# Reading a nanobody interface, swap by swap

The starting design is a nanobody that lies against a mostly helical surface of a MerR family transcriptional regulator, touching it with all three CDR loops and part of its framework.

Target sequence: MHIGELADRSELSLRTIRHYDEIGLLKPSARSDGGYRLYTERDFERLMLIRRMKPLGFALEEMGELLAATDALEADPADGAARARVDAFLAEAVERRAKLERQLAAADEFIARLSAR

Starting nanobody: EVQLVESGGGLVKPGGSLRLSCAASGFTFSSYMMFWFRQAPGKEREFVSAIARTGATAYADSVKGRFTISRDNAKNSLYLQMNSLRAEDTAVYYCVTFIVRNFIVNEYWGQGTLVTVSS

The predicted pose of the binder on its target:
Amino acid sequence: MHIGELADRSELSLRTIRHYDEIGLLKPSARSDGGYRLYTERDFERLMLIRRMKPLGFALEEMGELLAATDALEADPADGAARARVDAFLAEAVERRAKLERQLAAADEFIARLSAR
Amino acid sequence: EVQLVESGGGLVKPGGSLRLSCAASGFTFSSYMMFWFRQAPGKEREFVSAIARTGATAYADSVKGRFTISRDNAKNSLYLQMNSLRAEDTAVYYCVTFIVRNFIVNEYWGQGTLVTVSS
């Protein structure tokens, strides 16, 4: 698919997707005869993973770390180092989710206090 | 230059304890996940434990409840407390990290420290 279809399906801007290509986070799988970026369904799934990590506060480099680990595990399901890296990211994600839950509770309390004025 | 230097290995009887240390330098230690791997004679390297930037931990099933990973970011140090040691824990233990630069992952391994569990 071209970058325009990827942007529509992912609900991300063309600028964001071009930026991910420029920094090496998510590169197109091929170029068309006219030089346009071509992405696969696998590239879309990887982009959706990136979108899920953003709300947890992961940096772009950390997203790249996870993508590299999941790629290695997909290529070799018995890769113990890749499994270890994915498991470490899972543990970190669980902790970041718990922090967000605490922040939500604090925000709800603040809103309730303002509403009672 | 990235350096990882393990210490604390030695000979210990079954049921004993050891504490491994890893001194890290040449990178921002607090920004990276840290790992312990081991290699027994005639076997492939295997995962032992990991600790994330947040302090969240993961363990291989074979060491859960016996080993504890920790880190001290102020001292750039990684630790592995090994309790209730068994003969099958005999291996060279490696301190490991994966450093991302320009979205290229480079893996770094220490020279290792030998742990021998024997009667």

Residues are numbered sequentially along each chain, without an antibody numbering scheme. The binder's Met33 and Phe35, in CDR1, cover the target's Ala84, Arg85, Ala88, Phe89 and Glu92, while framework residues Phe37 and Phe47 rest on target Ala81 and Ala84. CDR2 faces an acidic area formed by target Glu62, Glu92 and Glu95. From CDR3, Phe103 reaches a patch that includes target Ile23, Leu25 and Leu60.

All structures here come from models, and every effect on binding is a prediction made by scoring them, with nothing measured.

## 1. What does Arg53Lys do in the binder's CDR2?

Computed binding goes down, so the starting design remains the current lead. Arg53 forms salt bridges with the target's Glu62 and Glu92, whereas the lysine variant cannot be placed reliably. Both side chains are positive, which suggests that charge alone is insufficient: arginine's broad guanidinium group may be better able to span the two carboxylates.

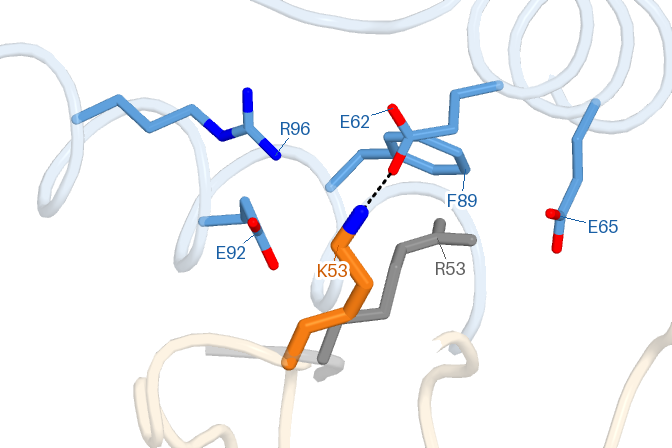
Arg53Lys is shown near target Glu62, Glu65 and Glu92, with the old side chain in gray, the new one in orange and target residues in blue. Each close-up shows one of several predicted models, with close polar atoms joined by dashes; the description keeps to bonds found in a majority of the models.

## 2. How does the binder fare with Ala56Arg and Val100Phe?

This variant is far inferior by the score. In the current lead, Ala56 of CDR2 touches target Ala91, and Val100 of CDR3 lies against target Glu65. Both swaps add considerable bulk, so crowding is plausible, but no dependable pose emerges and neither swap can be blamed individually.

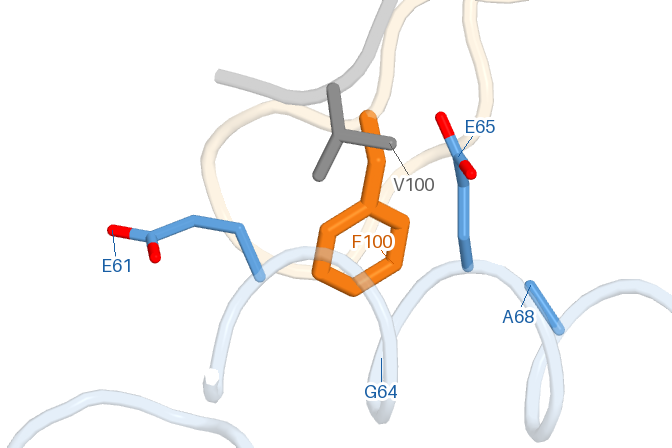
Val100Phe is overlaid on the earlier design's pose, beside target Glu61, Gly64, Glu65 and Ala68.

## 3. What follows from pairing Ala56Phe with Phe103Trp?

The modelled interface deteriorates sharply. Before the swaps, binder Ala56 meets target Ala91, and binder Phe103 nestles against target Ile23, Gly24, Leu25, Leu60, Glu61 and Gly64. A large ring may be hard to accommodate at either site, although the variant's placement is too uncertain to show which matters.

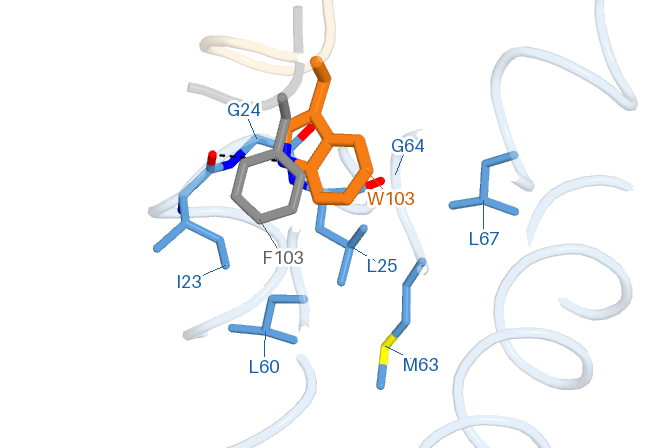
Phe103Trp appears among target Ile23, Gly24, Leu25, Leu60 and Gly64.

## 4. What happens with Met33Asp and Phe98Asp?

Computed binding goes down steeply. Binder Met33 covers target Ala88, Phe89 and Glu92, and Phe98 in CDR3 leans on target Arg85. Aspartate could in principle pair with that arginine, but the variant finds no convincing pose. The pair probably sacrifices nonpolar packing while putting charges where they are costly to bury.

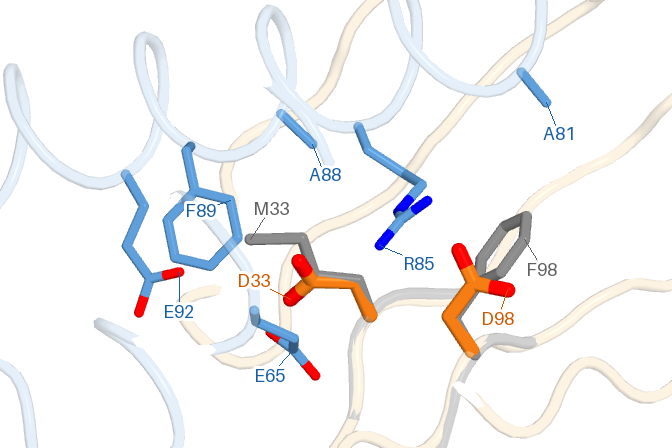
Met33Asp and Phe98Asp are laid onto the earlier pose, with target Arg85, Ala88, Phe89 and Glu92.

## 5. How does Arg53Tyr compare with the current lead?

It is far inferior by the score. Tyrosine is large and can hydrogen bond, but it cannot reproduce the salt bridges from binder Arg53 to target Glu62 and Glu92, and its own contacts are uncertain. Together with the lysine result, this suggests that the site favors both arginine's charge and its shape.

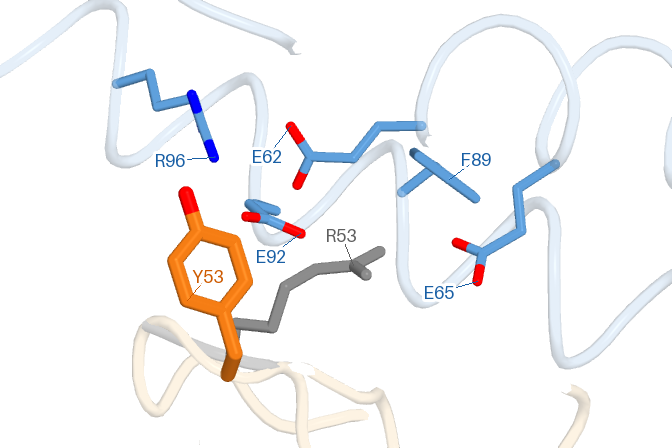
Arg53Tyr is superimposed on the earlier pose, near target Glu62, Glu65 and Glu92.

## 6. What is the effect of Phe98Met in CDR3?

The modelled interface deteriorates greatly. Binder Phe98 lies against target Arg85, and with methionine the complex has no trustworthy arrangement. Since methionine is also hydrophobic, the likely loss is the flat, rigid ring, a shape that sits well along an arginine side chain.

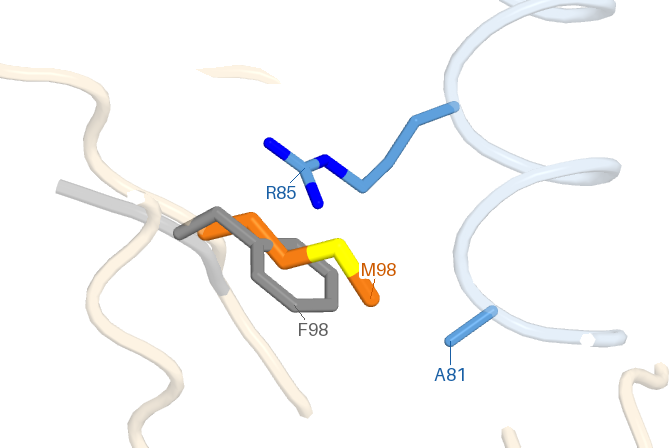
Phe98Met is placed on the earlier pose, beside target Ala81 and Arg85.

## 7. What does Ala52Thr change in CDR2?

Computed binding goes up by a large margin, and this variant becomes the current lead. Binder Ala52 touches only target Glu92. Threonine keeps that contact, adds a hydrogen bond to it and reaches target Ala88. Its hydroxyl and methyl groups seem well matched to a carboxylate beside a small nonpolar residue.

Other binder residues adjust too: Thr54 gains a hydrogen bond to target Glu92, Arg53 loses its salt bridge to that residue, and Phe98 picks up target Ala81.

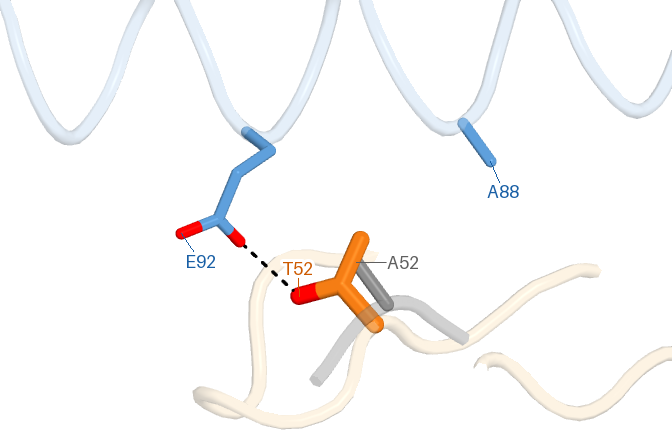
Ala52Thr is shown with target Ala88 and Glu92.

## 8. Where do Thr52Asn and Phe98Trp take the design?

By the score, the pair is far inferior to the current lead. Binder Thr52 contacts target Ala88 and Glu92, while binder Phe98 meets target Ala81 and Arg85. The replacements remain polar and aromatic, respectively, but are larger and differently shaped. Either could spoil the fit, and no reliable pose is available to distinguish them.

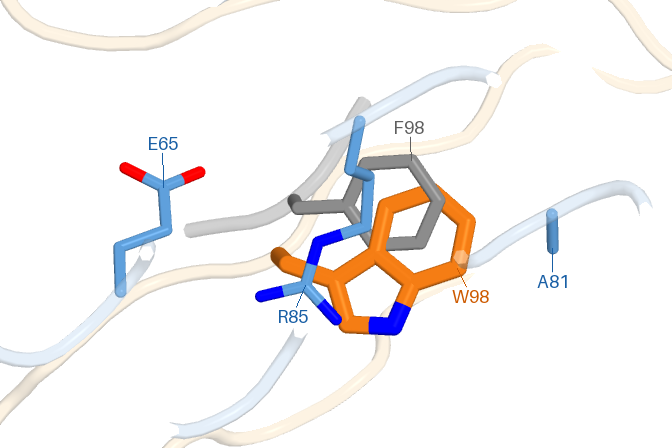
Phe98Trp is drawn near target Glu65, Ala81 and Arg85.

## 9. How does Thr52Met fare on its own?

Computed binding goes down substantially. Methionine still touches the target's Ala88 and Glu92, but the hydrogen bond to Glu92 disappears. Touching the same neighbors is apparently insufficient, and the loss may reflect the missing hydroxyl, the longer side chain or both.

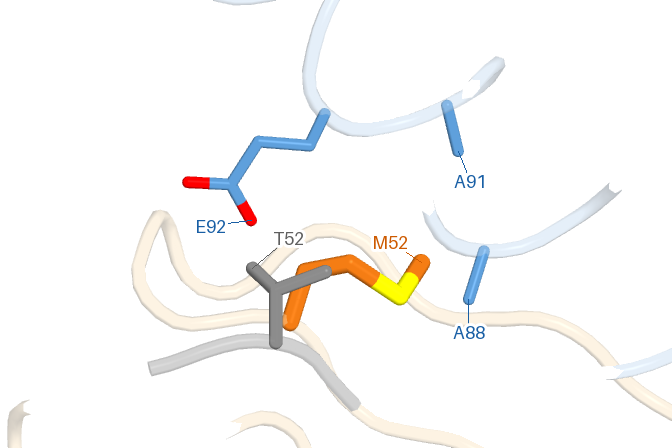
Thr52Met is seen against target Ala88, Ala91 and Glu92.

## 10. What comes of combining Phe98Asn and Val100Ile?

The modelled interface deteriorates severely. Asparagine removes the binder's ring from target Ala81 and Arg85, while isoleucine enlarges the side chain next to target Glu65. The new contacts cannot be assigned with confidence. Losing the ring would fit the Phe98Met result, but isoleucine may contribute as well.

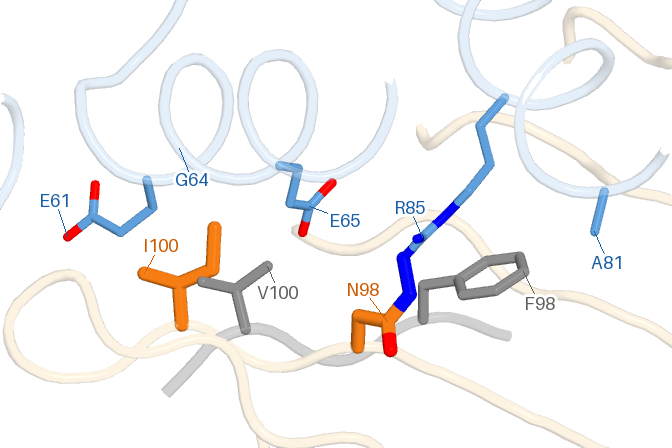
Val100Ile and Phe98Asn appear with target Glu61, Glu65, Ala81 and Arg85.

## 11. What do Thr52Ser and Thr54Glu do together?

They make the design inferior by the score. Binder Ser52 still touches target Glu92 but lacks threonine's hydrogen bond and its contact with target Ala88. Binder Glu54 gains a salt bridge to target Arg96, yet replaces a hydrogen bond to Glu92 with a nearby like charge. Repulsion and lost contacts plausibly outweigh the new pairing.

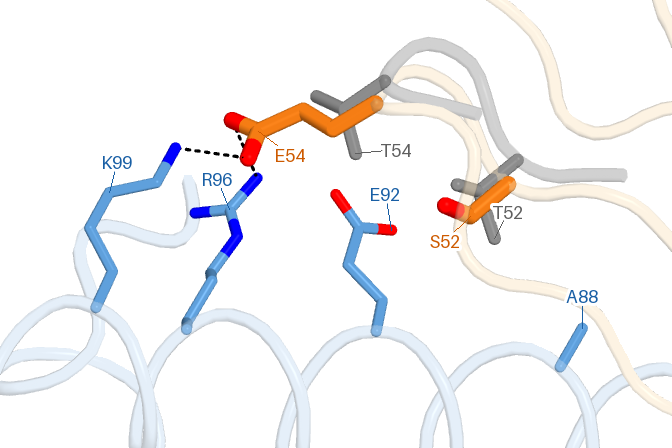
Thr54Glu and Thr52Ser are shown beside target Ala88, Glu92 and Arg96.

## 12. How does the interface respond to Ala58Ile and Val100Ser?

The modelled interface improves, and both swaps join Thr52 in the current lead. In CDR2, Ala58 only grazes target Asp87, whereas isoleucine rests on target Ala88 and Ala91. In CDR3, Ser100 keeps valine's contact with target Glu65 and adds a hydrogen bond to target Glu61. Either the nonpolar packing or the polar pairing could account for the gain.

Meanwhile, binder Arg53 regains its salt bridge to target Glu92, as binder Thr52 and Thr54 lose their hydrogen bonds to it. Threonine's value at position 52 may therefore lie partly in its shape.

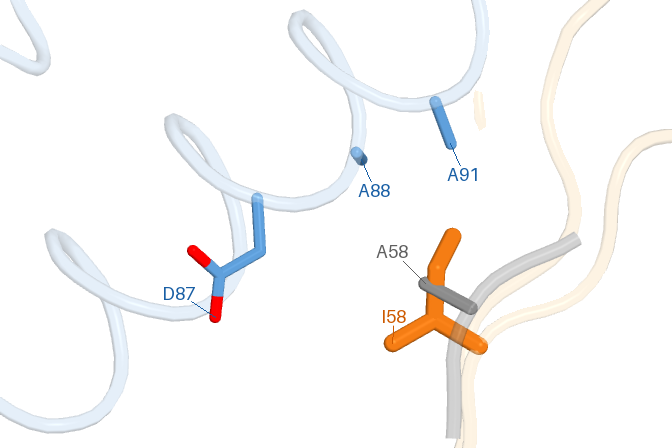
Ala58Ile is drawn with target Asp87, Ala88 and Ala91.

## 13. What results from Met33Ser with Phe103Ser?

Computed binding goes down a long way. Binder Met33 covers target Ala88, Phe89 and Glu92, and binder Phe103 covers the patch around target Ile23, Leu25 and Leu60. Serine is probably too small and polar to replace that packing. The variant has no well-defined pose, and the two effects cannot be separated.

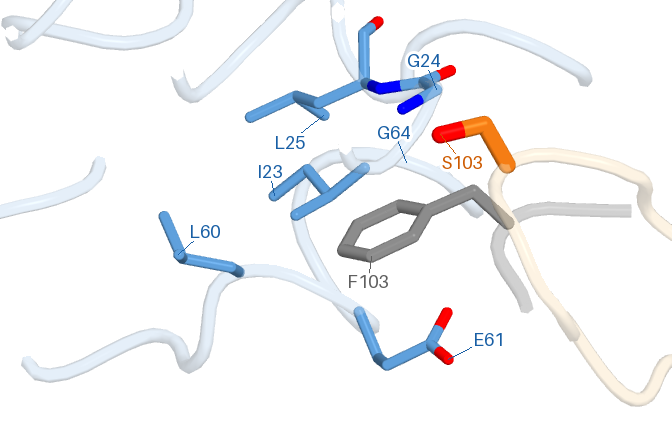
Phe103Ser is overlaid on the earlier pose, among target Ile23, Leu25, Leu60 and Glu61.

## 14. What does Phe103Trp do as a single swap?

The variant is inferior by the score. Tryptophan retains phenylalanine's packing partners, adds target Gly64 and hydrogen bonds to the backbone of target Ile23. However, the hydrogen bonds to target Glu61 from binder positions 100, 102 and 103 are lost. The larger ring seems to gain its contacts at the expense of the surrounding loop.

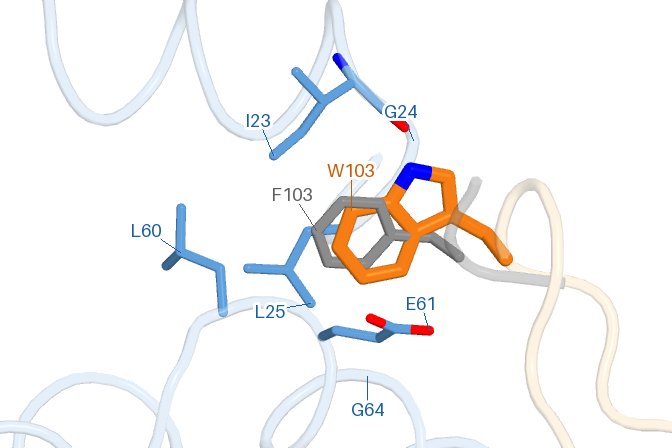
Phe103Trp is shown with target Ile23, Gly24, Leu25, Leu60, Glu61 and Gly64.

## 15. How do Ser100Asp and Phe103Tyr affect the design?

The modelled interface deteriorates heavily. Binder Asp100 loses serine's hydrogen bond to target Glu61 and brings a negative charge close to target Glu65. Binder Tyr103 keeps most of the ring's packing but no longer touches target Gly24, and the backbone hydrogen bonds linking binder positions 102 and 103 to Glu61 vanish. Charge repulsion is a reasonable suspect, though tyrosine may share responsibility.

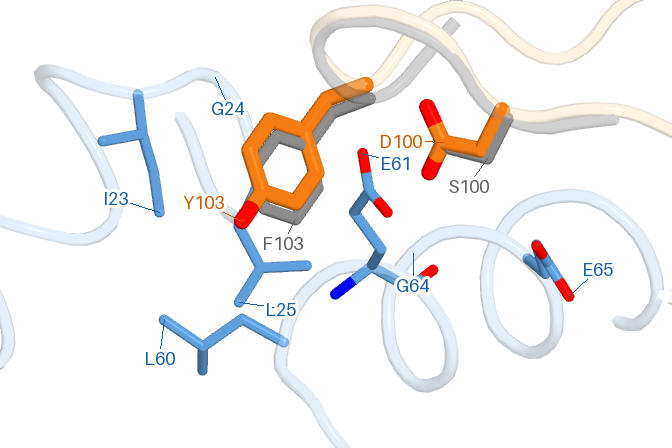
Phe103Tyr and Ser100Asp appear near target Ile23, Leu25, Leu60, Glu61 and Glu65.

## 16. What happens with Ser100Arg and Arg101Ser?

Computed binding goes down. Despite its acidic surroundings, binder Arg100 forms no salt bridge. It lies along target Gly64 and Glu65 and hydrogen bonds to the backbone of target Gly24 instead of to Glu61. Binder Arg101 only brushes target Glu61, and its replacement makes no lasting contact.

Nearby, binder Phe103 loses target Leu25 and Leu60, and binder Asn102 loses its backbone hydrogen bond to target Glu61, suggesting that the pair unsettles CDR3.

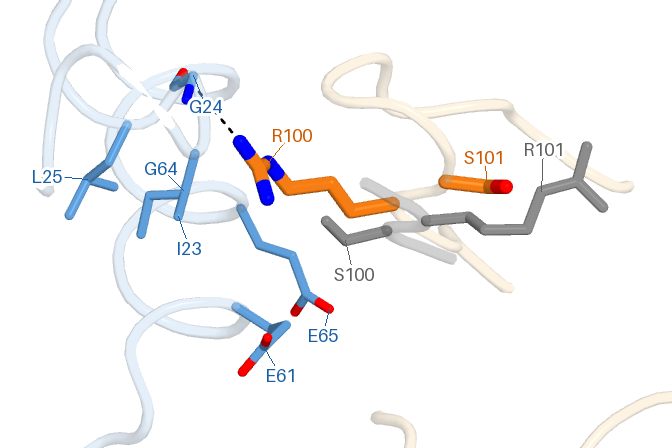
Ser100Arg and Arg101Ser are drawn with target Gly24, Glu61, Gly64 and Glu65.

## 17. What is the effect of Val105Glu in CDR3?

The result is inferior by the score, and the current lead stands. Binder Val105 touches target Glu65 and Ala68. Glutamate keeps Ala68 and forms a salt bridge with target Arg85, but binder Ser100, Asn102 and Phe103 all lose their hydrogen bonds to target Glu61. The new charge pair apparently does not repay that disruption.

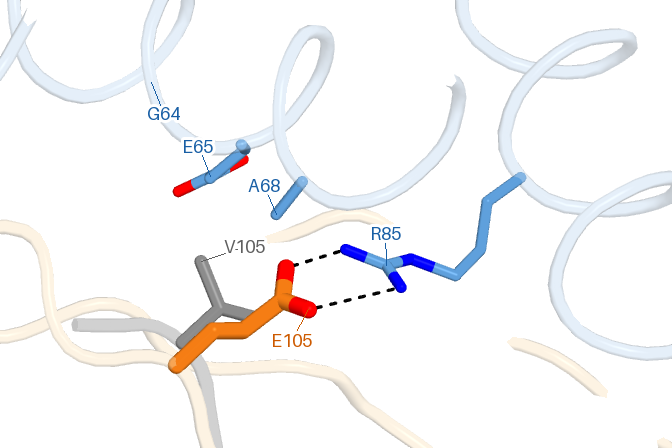
Val105Glu is shown beside target Glu65, Ala68 and Arg85.

## What the predictions favor against this target

The best design of the series is variant 12, which carries Ala52Thr, Ala58Ile and Val100Ser. It is far superior to the start by the score, and its interface is predicted with moderate confidence.

Final nanobody: EVQLVESGGGLVKPGGSLRLSCAASGFTFSSYMMFWFRQAPGKEREFVSAITRTGATIYADSVKGRFTISRDNAKNSLYLQMNSLRAEDTAVYYCVTFISRNFIVNEYWGQGTLVTVSS

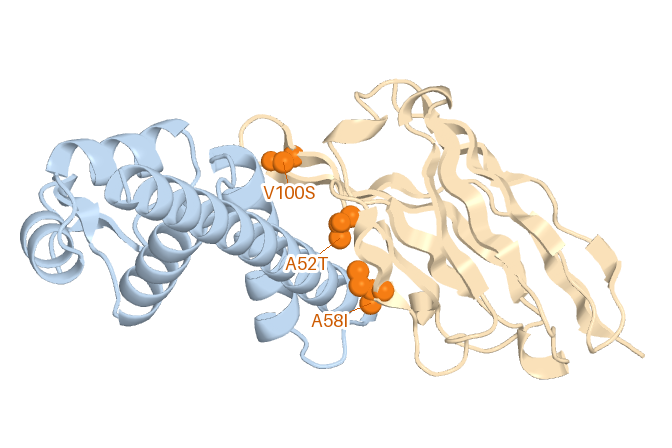
The whole final complex is shown with the target in pale blue, the binder in pale orange and side chains that differ from the start as orange spheres.

Along the target's alanine-rich helix, the predictions favor nonpolar cover. Binder Met33, Ala56, Ile58 and Phe98 supply it, alongside Phe35, Phe37 and Phe47, which are never varied. The case for the Phe98 ring against target Arg85 is the most direct, since methionine alone greatly lowers computed binding.

Facing the target's Glu62 and Glu92, the preferred binder residues are arginine at 53 and compact threonine at 52, with Thr54 hydrogen bonding to target Glu95. In CDR3, the models favor phenylalanine at 103 on the target's Ile23, Leu25 and Leu60 patch, valine at 105, and a small neutral residue at 100, where serine is favored in combination with Ile58.

The predictions argue against acidic side chains beside the target's glutamates, bulky residues at binder positions 56 and 100, and small polar replacements for the main packing residues, although that evidence comes from paired swaps. They also disfavor gaining a contact at the cost of CDR3's hydrogen bonds to target Glu61.